# Reading a nanobody interface on ribosomal protein eL22

The starting design is a nanobody modelled against eL22, a protein of the eukaryotic large ribosomal subunit. Its CDR1 and CDR3 loops rest on a largely hydrophobic part of the target, while CDR2 reaches toward an acidic helix.

Target sequence: MAPTKQVKGTGRAQSGKSKKKKTTLRYMIDCTHPVEDGIMDVANFEKYLHERIKVEGKTNNFGTAVALERNKNKITLTSEIPFSKRYLKYLTKKYLKKNNLRDWLRVVASTKEAFELRYFQINQDEEEEEGDE

Starting nanobody: QVQLQESGGGLVQAGGSLRLSCTASGRTSSINLMGWFRQAPGKEREFVATVLISTGRTDYADSVKGRFTISRDNAKNTVYLQMNSLKPEDTAVYYCAALVVNRGLGNQPSTYWGQGTQVTVSS

Folding the sequences together gives this model.
Amino acid sequence: MAPTKQVKGTGRAQSGKSKKKKTTLRYMIDCTHPVEDGIMDVANFEKYLHERIKVEGKTNNFGTAVALERNKNKITLTSEIPFSKRYLKYLTKKYLKKNNLRDWLRVVASTKEAFELRYFQINQDEEEEEGDE
Amino acid sequence: QVQLQESGGGLVQAGGSLRLSCTASGRTSSINLMGWFRQAPGKEREFVATVLISTGRTDYADSVKGRFTISRDNAKNTVYLQMNSLKPEDTAVYYCAALVVNRGLGNQPSTYWGQGTQVTVSS
Repeated sequence: MAPTKQVKGTGRAQSGKSKKKKTTLRYMIDCTHPVEDGIMDVANFEKYLHERIKVEGKTNNFGTAVALERNKNKITLTSEIPFSKRYLKYLTKKYLKKNNLRDWLRVVASTKEAFELRYFQINQDEEEEEGDE
Repeated sequence: QVQLQESGGGLVQAGGSLRLSCTASGRTSSINLMGWFRQAPGKEREFVATVLISTGRTDYADSVKGRFTISRDNAKNTVYLQMNSLKPEDTAVYYCAALVVNRGLGNQPSTYWGQGTQVTVSS
């Protein structure tokens, strides 16, 4: 039985060997603690991410490739293209520094696909940086 | 503007206790958080404890949890750090800090720092 090629209008069609396309990447940032404490504005942070995330080297270039959603005080990024969790952490740290919150808050991995903003470090190190260095 | 005045530092033997105080003055109604940080010689300043001014909720660094207690007296605009079971590694300059959030100015929080008070724990 011949492999079935799936055609997509992105202009980056995969052909030849039949491979399943990469599934959607999903990362979440839980801002609940600092937002409920009144020290962080999640809408402002979401806007910052919209403006600062580069797609194909350009800001303001989300198109259909990347999306941000906010549910209460959690921001979820979904990507149909390769997107690094490390890059999302980097931008989050820059936001905290720009907003003078870096002395108070840490960006801590809570799962492989999520970060949380916390006032203190976890003794276990959570592997959030797993070679960030 | 917010001004912070620490007191209560000193020399104490390992296993002993100290109580630090920090009194805020100036525009204290705009303070969201108060807390304590510390810096040992040759090290970066580290978080110790914080208290949310509106609710009194506290958070602690793992290294001090169970030994240190932060509290606030709202009427006096003062926070305290009760330090029990002190260890030589607790030796540091302790800084009071206050986080002020001005909602109408681009949401730019500001941190105000006290001058620091020395805590020395001898073995």

Numbering runs sequentially along each chain and follows no antibody scheme. The binder's Leu33, Ala97, Leu99 and Thr111 gather around the target's Trp104, and its Arg57 pairs with the target's Asp37. All structures and changes in binding here come from computation, with none measured. Each variant is built on and compared with the baseline, the best design so far.

## The acidic helix and the hydrophobic patch

In CDR2, Asp59 lies against the target's Tyr119 and Phe120; in CDR3, Leu99 touches the target's Ile39, Leu101 and Trp104. What happens with arginine in place of Asp59 and methionine in place of Leu99?

Result: Predicted affinity rises, and both mutations enter the baseline. Arg59 forms salt bridges with the target's Glu36 and Asp37, hydrogen-bonds to its His33 and lies against its Tyr119. Met99 keeps the Ile39 and Trp104 contacts but loses Leu101. Charge pairing is a plausible reason, though this variant cannot separate the two mutations.

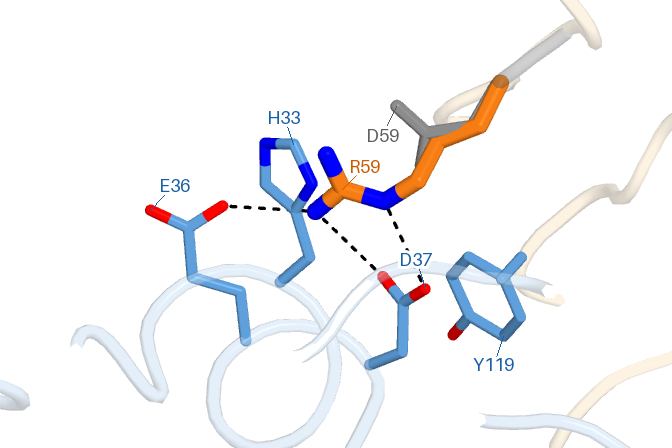
Arginine (orange) in place of Asp59 (gray, overlaid on the new pose), with the target's His33, Glu36, Asp37 and Tyr119 (blue). Dashes in these pictures mark polar contacts in a single prediction; the text goes by what most predictions agree on, which may be fewer bonds.

The binder's Leu33, in CDR1, now nestles among the target's Asp37, Ile39, Trp104 and Tyr119. How does phenylalanine fare in its place?

Result: Computed binding drops sharply, and no reliable pose emerges. The rigid ring may be too bulky for this space.

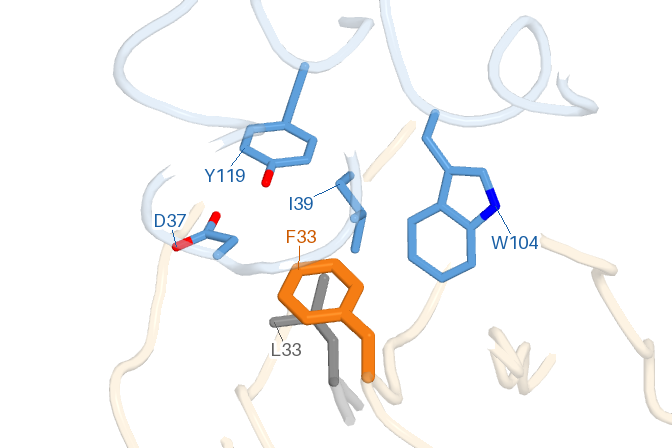
Phenylalanine in place of Leu33, with the target's Asp37, Ile39, Trp104 and Tyr119.

Gln108 in CDR3 only grazes the target's Lys98, Asn99 and Asn100. What about isoleucine in place of Gln108, together with glycine in place of Leu33 at the hydrophobic patch?

Result: The variant ranks far worse, and its placement is uncertain. Removing leucine's packing is a likely cause, but the two mutations share the outcome.

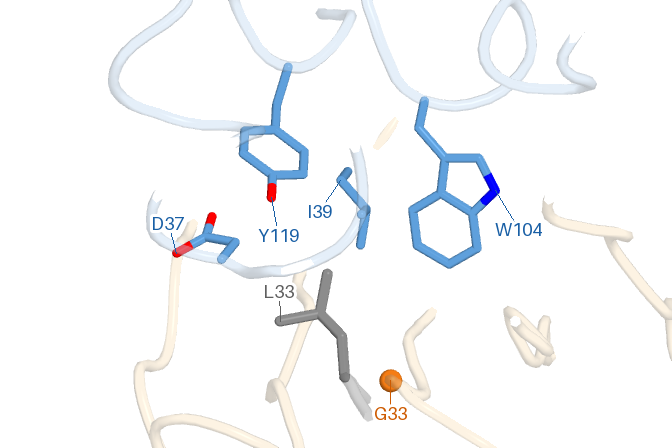
Glycine in place of Leu33, with the target's Asp37, Ile39, Trp104 and Tyr119.

Arg59 bridges the target's Glu36 and Asp37. What does glutamine do in its place?

Result: Predicted affinity is much lower. Gln59 touches only the target's Tyr119, and the binder's framework loses contacts with the target's Phe120 and Ile122. A neutral amide apparently cannot stand in for the charge.

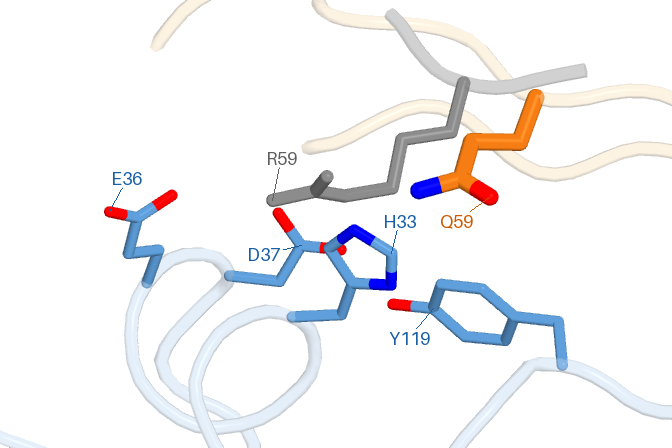
Glutamine in place of Arg59, with the target's His33, Glu36, Asp37 and Tyr119.

## CDR3 and the CDR2 contacts

Gln108 brushes the target from Lys98 to Asn100. What follows from glycine alone in its place?

Result: Computed binding is about the same, so the baseline stays. Gly108 still skims the target's Asn99 and Asn100, suggesting that the glutamine side chain contributes little.

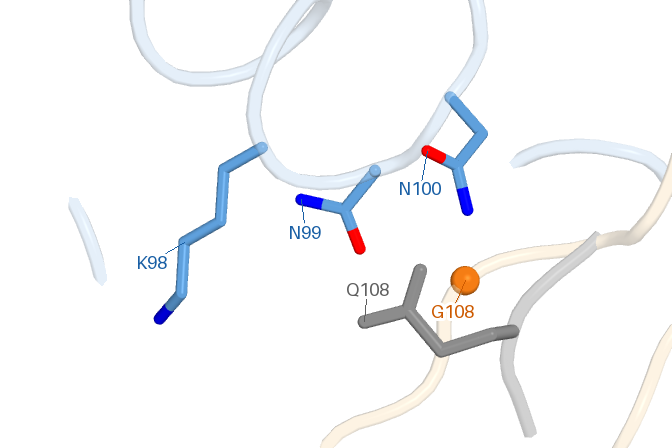
Glycine in place of Gln108, with the target's Lys98, Asn99 and Asn100.

Besides its salt bridges, Arg59 hydrogen-bonds to the target's His33. How does lysine compare in its place?

Result: The two rank about equally, and arginine remains. Lys59 keeps both salt bridges, hydrogen-bonds to His33 and rests on the target's Tyr119. A positive charge on a long side chain seems to be what counts.

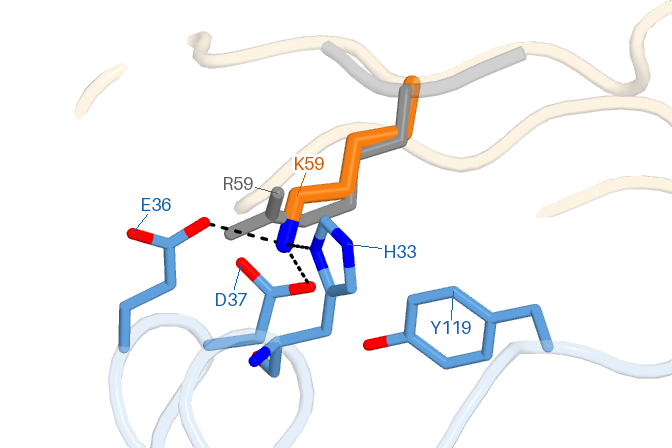
Lysine in place of Arg59, with the target's His33, Glu36, Asp37 and Tyr119.

And histidine in place of Arg59, facing the same acidic pair?

Result: Predicted affinity falls steeply. His59 touches the target's His33 and Tyr119 and hydrogen-bonds to its Asp37, but both salt bridges vanish. Histidine is shorter and mostly uncharged at neutral pH, which probably explains the loss.

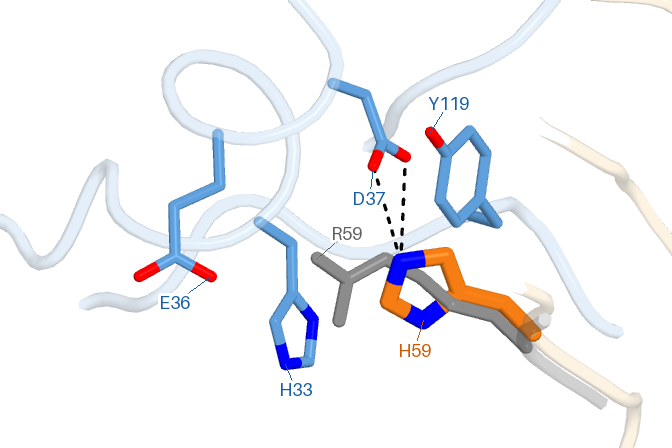
Histidine in place of Arg59, with the target's His33, Glu36, Asp37 and Tyr119.

At the base of CDR3, Ala97 sits against the target's Trp104. What is the effect of glutamine in place of Ala97?

Result: The variant is predicted to bind far worse, with no dependable pose. A longer, polar side chain may not fit beside the indole ring.

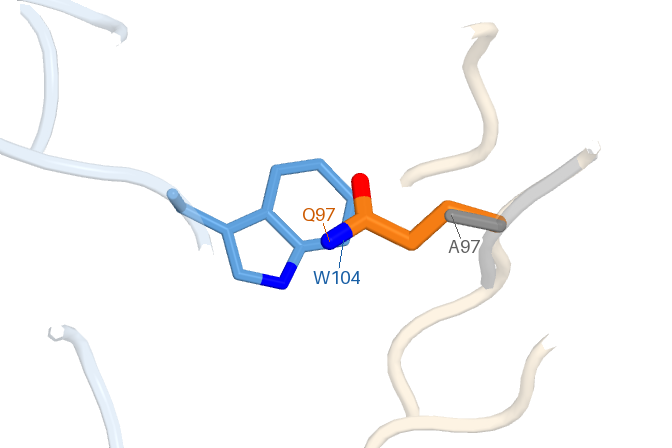
Glutamine in place of Ala97, overlaid on the earlier pose, with the target's Trp104.

What about methionine in place of Gln108, which lightly touches the target's Lys98, Asn99 and Asn100?

Result: Predicted affinity holds roughly level, and glutamine stays. Met108 settles against the target's Asn99 with no evident benefit, so this position appears tolerant.

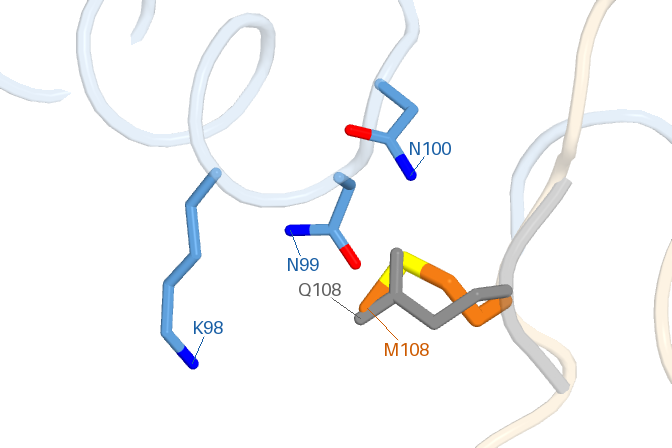
Methionine in place of Gln108, with the target's Lys98, Asn99 and Asn100.

In the baseline, CDR2's Arg57 forms a salt bridge with the target's Glu36. How does glycine fare in its place?

Result: Computed binding hardly moves, and arginine is kept. Gly57 has no lasting contact with the target. The bridge may be dispensable because Arg59 also engages Glu36.

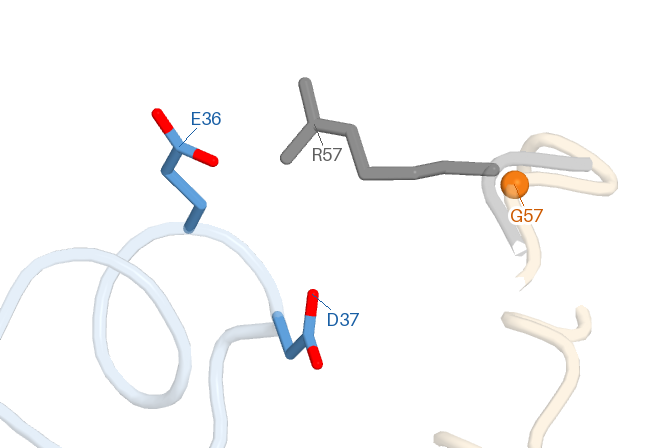
Glycine in place of Arg57, with the target's Glu36 and Asp37.

## Around the target's Trp104 and Asp37

Thr111 in CDR3 both touches and hydrogen-bonds to the target's Trp104. What happens with tryptophan in place of Thr111?

Result: The variant ranks far worse and cannot be placed reliably. It gives up the threonine hydroxyl and probably crowds the target's ring.

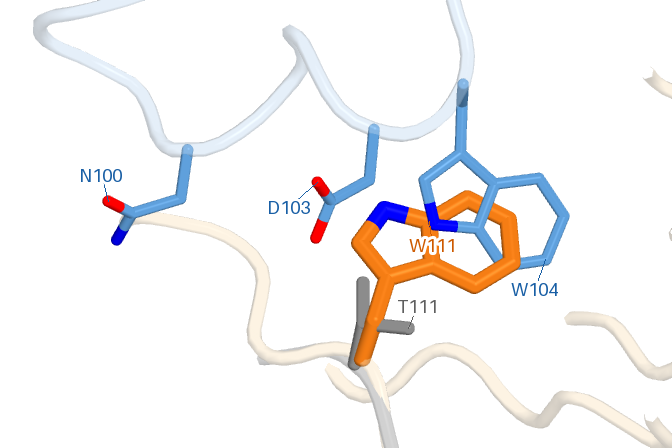
Tryptophan in place of Thr111, overlaid on the earlier pose, with the target's Asn100, Asp103 and Trp104.

Ala97 presents just a methyl group to the target's Trp104. What does asparagine do in its place?

Result: Computed binding goes down a long way. Asn97 still touches Trp104, but the binder's Thr111 loses its hydrogen bond to that residue, and its Leu33 loses the target's Asp37 and Tyr119. As with glutamine, a larger, polar group seems to upset a snug fit.

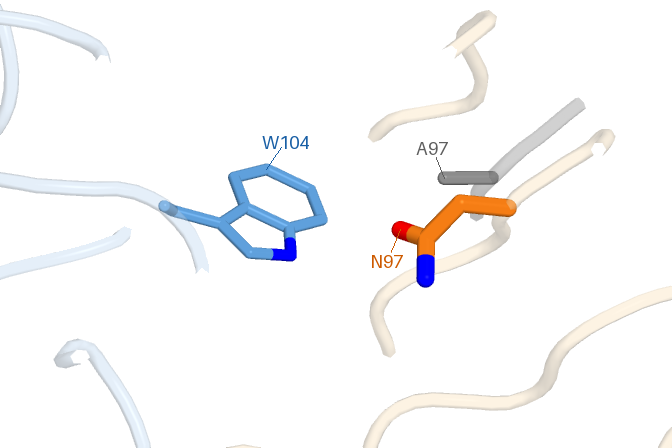
Asparagine in place of Ala97, with the target's Trp104.

Arg59 pairs with the target's Glu36 and Asp37, and Met99 covers the target's Ile39 and Trp104. What comes of asparagine in place of Arg59 plus isoleucine in place of Met99?

Result: Predicted affinity is lower. Ile99 keeps both contacts, while Asn59 makes only a hydrogen bond to Asp37. The lost charge is the likelier cause, though neither mutation is isolated. The contacts do not explain why the drop is milder than with glutamine or histidine.

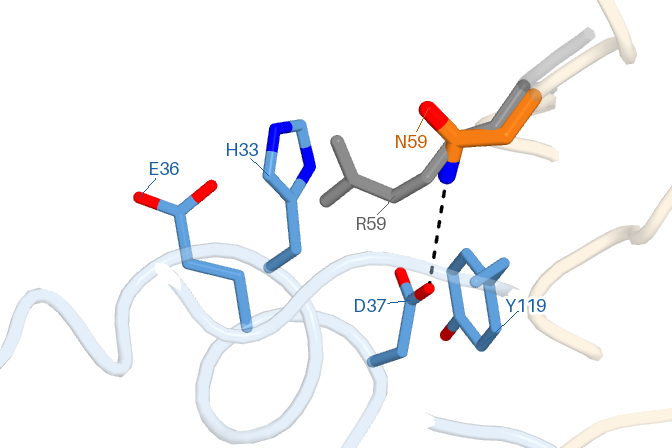
Asparagine in place of Arg59, with the target's His33, Glu36, Asp37 and Tyr119.

How about tyrosine in place of Leu33, amid the target's Asp37, Ile39, Trp104 and Tyr119?

Result: This variant is predicted to bind much worse, without a trustworthy pose. Together with phenylalanine, it suggests that there is no room for an aromatic ring.

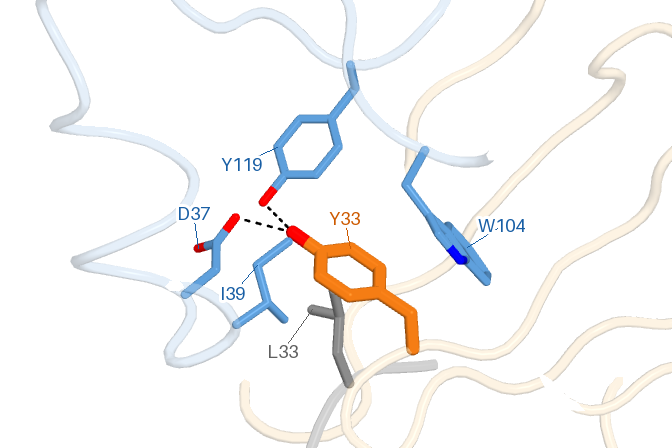
Tyrosine in place of Leu33, with the target's Asp37, Ile39, Trp104 and Tyr119.

## The contacts of CDR3 and CDR2 with the target's loop and helix

Pro109 in CDR3 touches the target's Leu101, and its backbone hydrogen-bonds to the target's Asn100. What follows from alanine in place of Pro109?

Result: Computed binding goes up, and Ala109 joins the baseline. It keeps the Asn100 bond and adds a backbone-to-backbone hydrogen bond with the target's Asn99, while the binder's Met99 takes up contact with Leu101. Unlike proline, alanine has a backbone NH and more freedom to turn, either of which could enable the new bond.

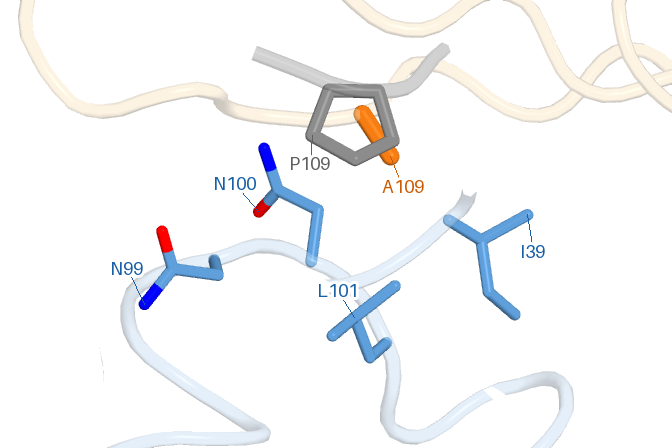
Alanine in place of Pro109, with the target's Ile39, Asn99, Asn100 and Leu101.

Leu52 in CDR2 leans on the target's Asp37. What does alanine do in its place?

Result: Predicted affinity is higher, so Ala52 is carried forward. It still touches Asp37, and the binder's Arg57 regains packing against the target's Glu36. Less hydrophobic bulk beside a carboxylate may help, but the contacts change too little to settle the reason.

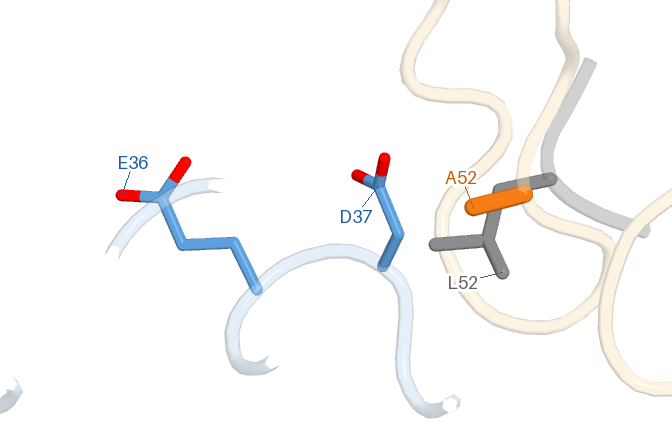
Alanine in place of Leu52, with the target's Glu36 and Asp37.

## What this target wants

The best design carries Ala52, Arg59, Met99 and Ala109. It is predicted to bind far better than the start, with a confidently modelled interface.

Final nanobody: QVQLQESGGGLVQAGGSLRLSCTASGRTSSINLMGWFRQAPGKEREFVATVAISTGRTRYADSVKGRFTISRDNAKNTVYLQMNSLKPEDTAVYYCAAMVVNRGLGNQASTYWGQGTQVTVSS

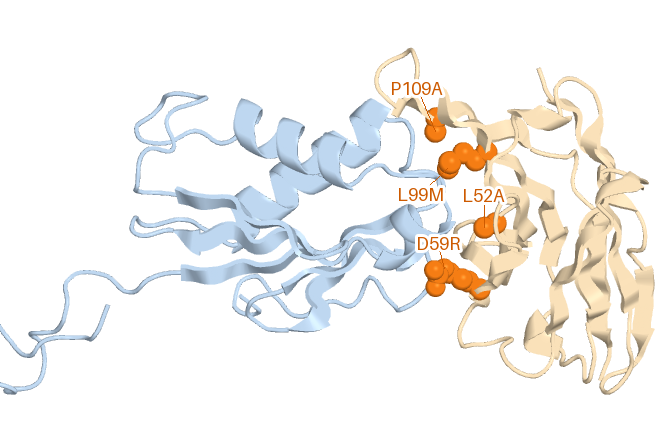
The final complex, with the target pale blue, the binder pale orange and side chains that differ from the start as orange spheres.

The predictions favor a long, positive side chain, arginine or lysine, at binder position 59, facing the target's Glu36 and Asp37. Nearby, they prefer alanine to leucine at 52.

Around the target's Trp104, they favor a close fit from the binder's Leu33, Ala97 and hydrogen-bonding Thr111. Met99 completes this patch, although its own contribution is never isolated. At binder position 109, alanine suits backbone pairing with the target's Asn99 better than proline does. The binder's framework also contacts the target from Tyr119 to Ile122, but no mutation tests those framework positions.

Binder positions 57 and 108 tolerate the single mutations tried. The predictions argue against neutral residues at 59, aromatic rings at 33, amides at 97 and tryptophan at 111.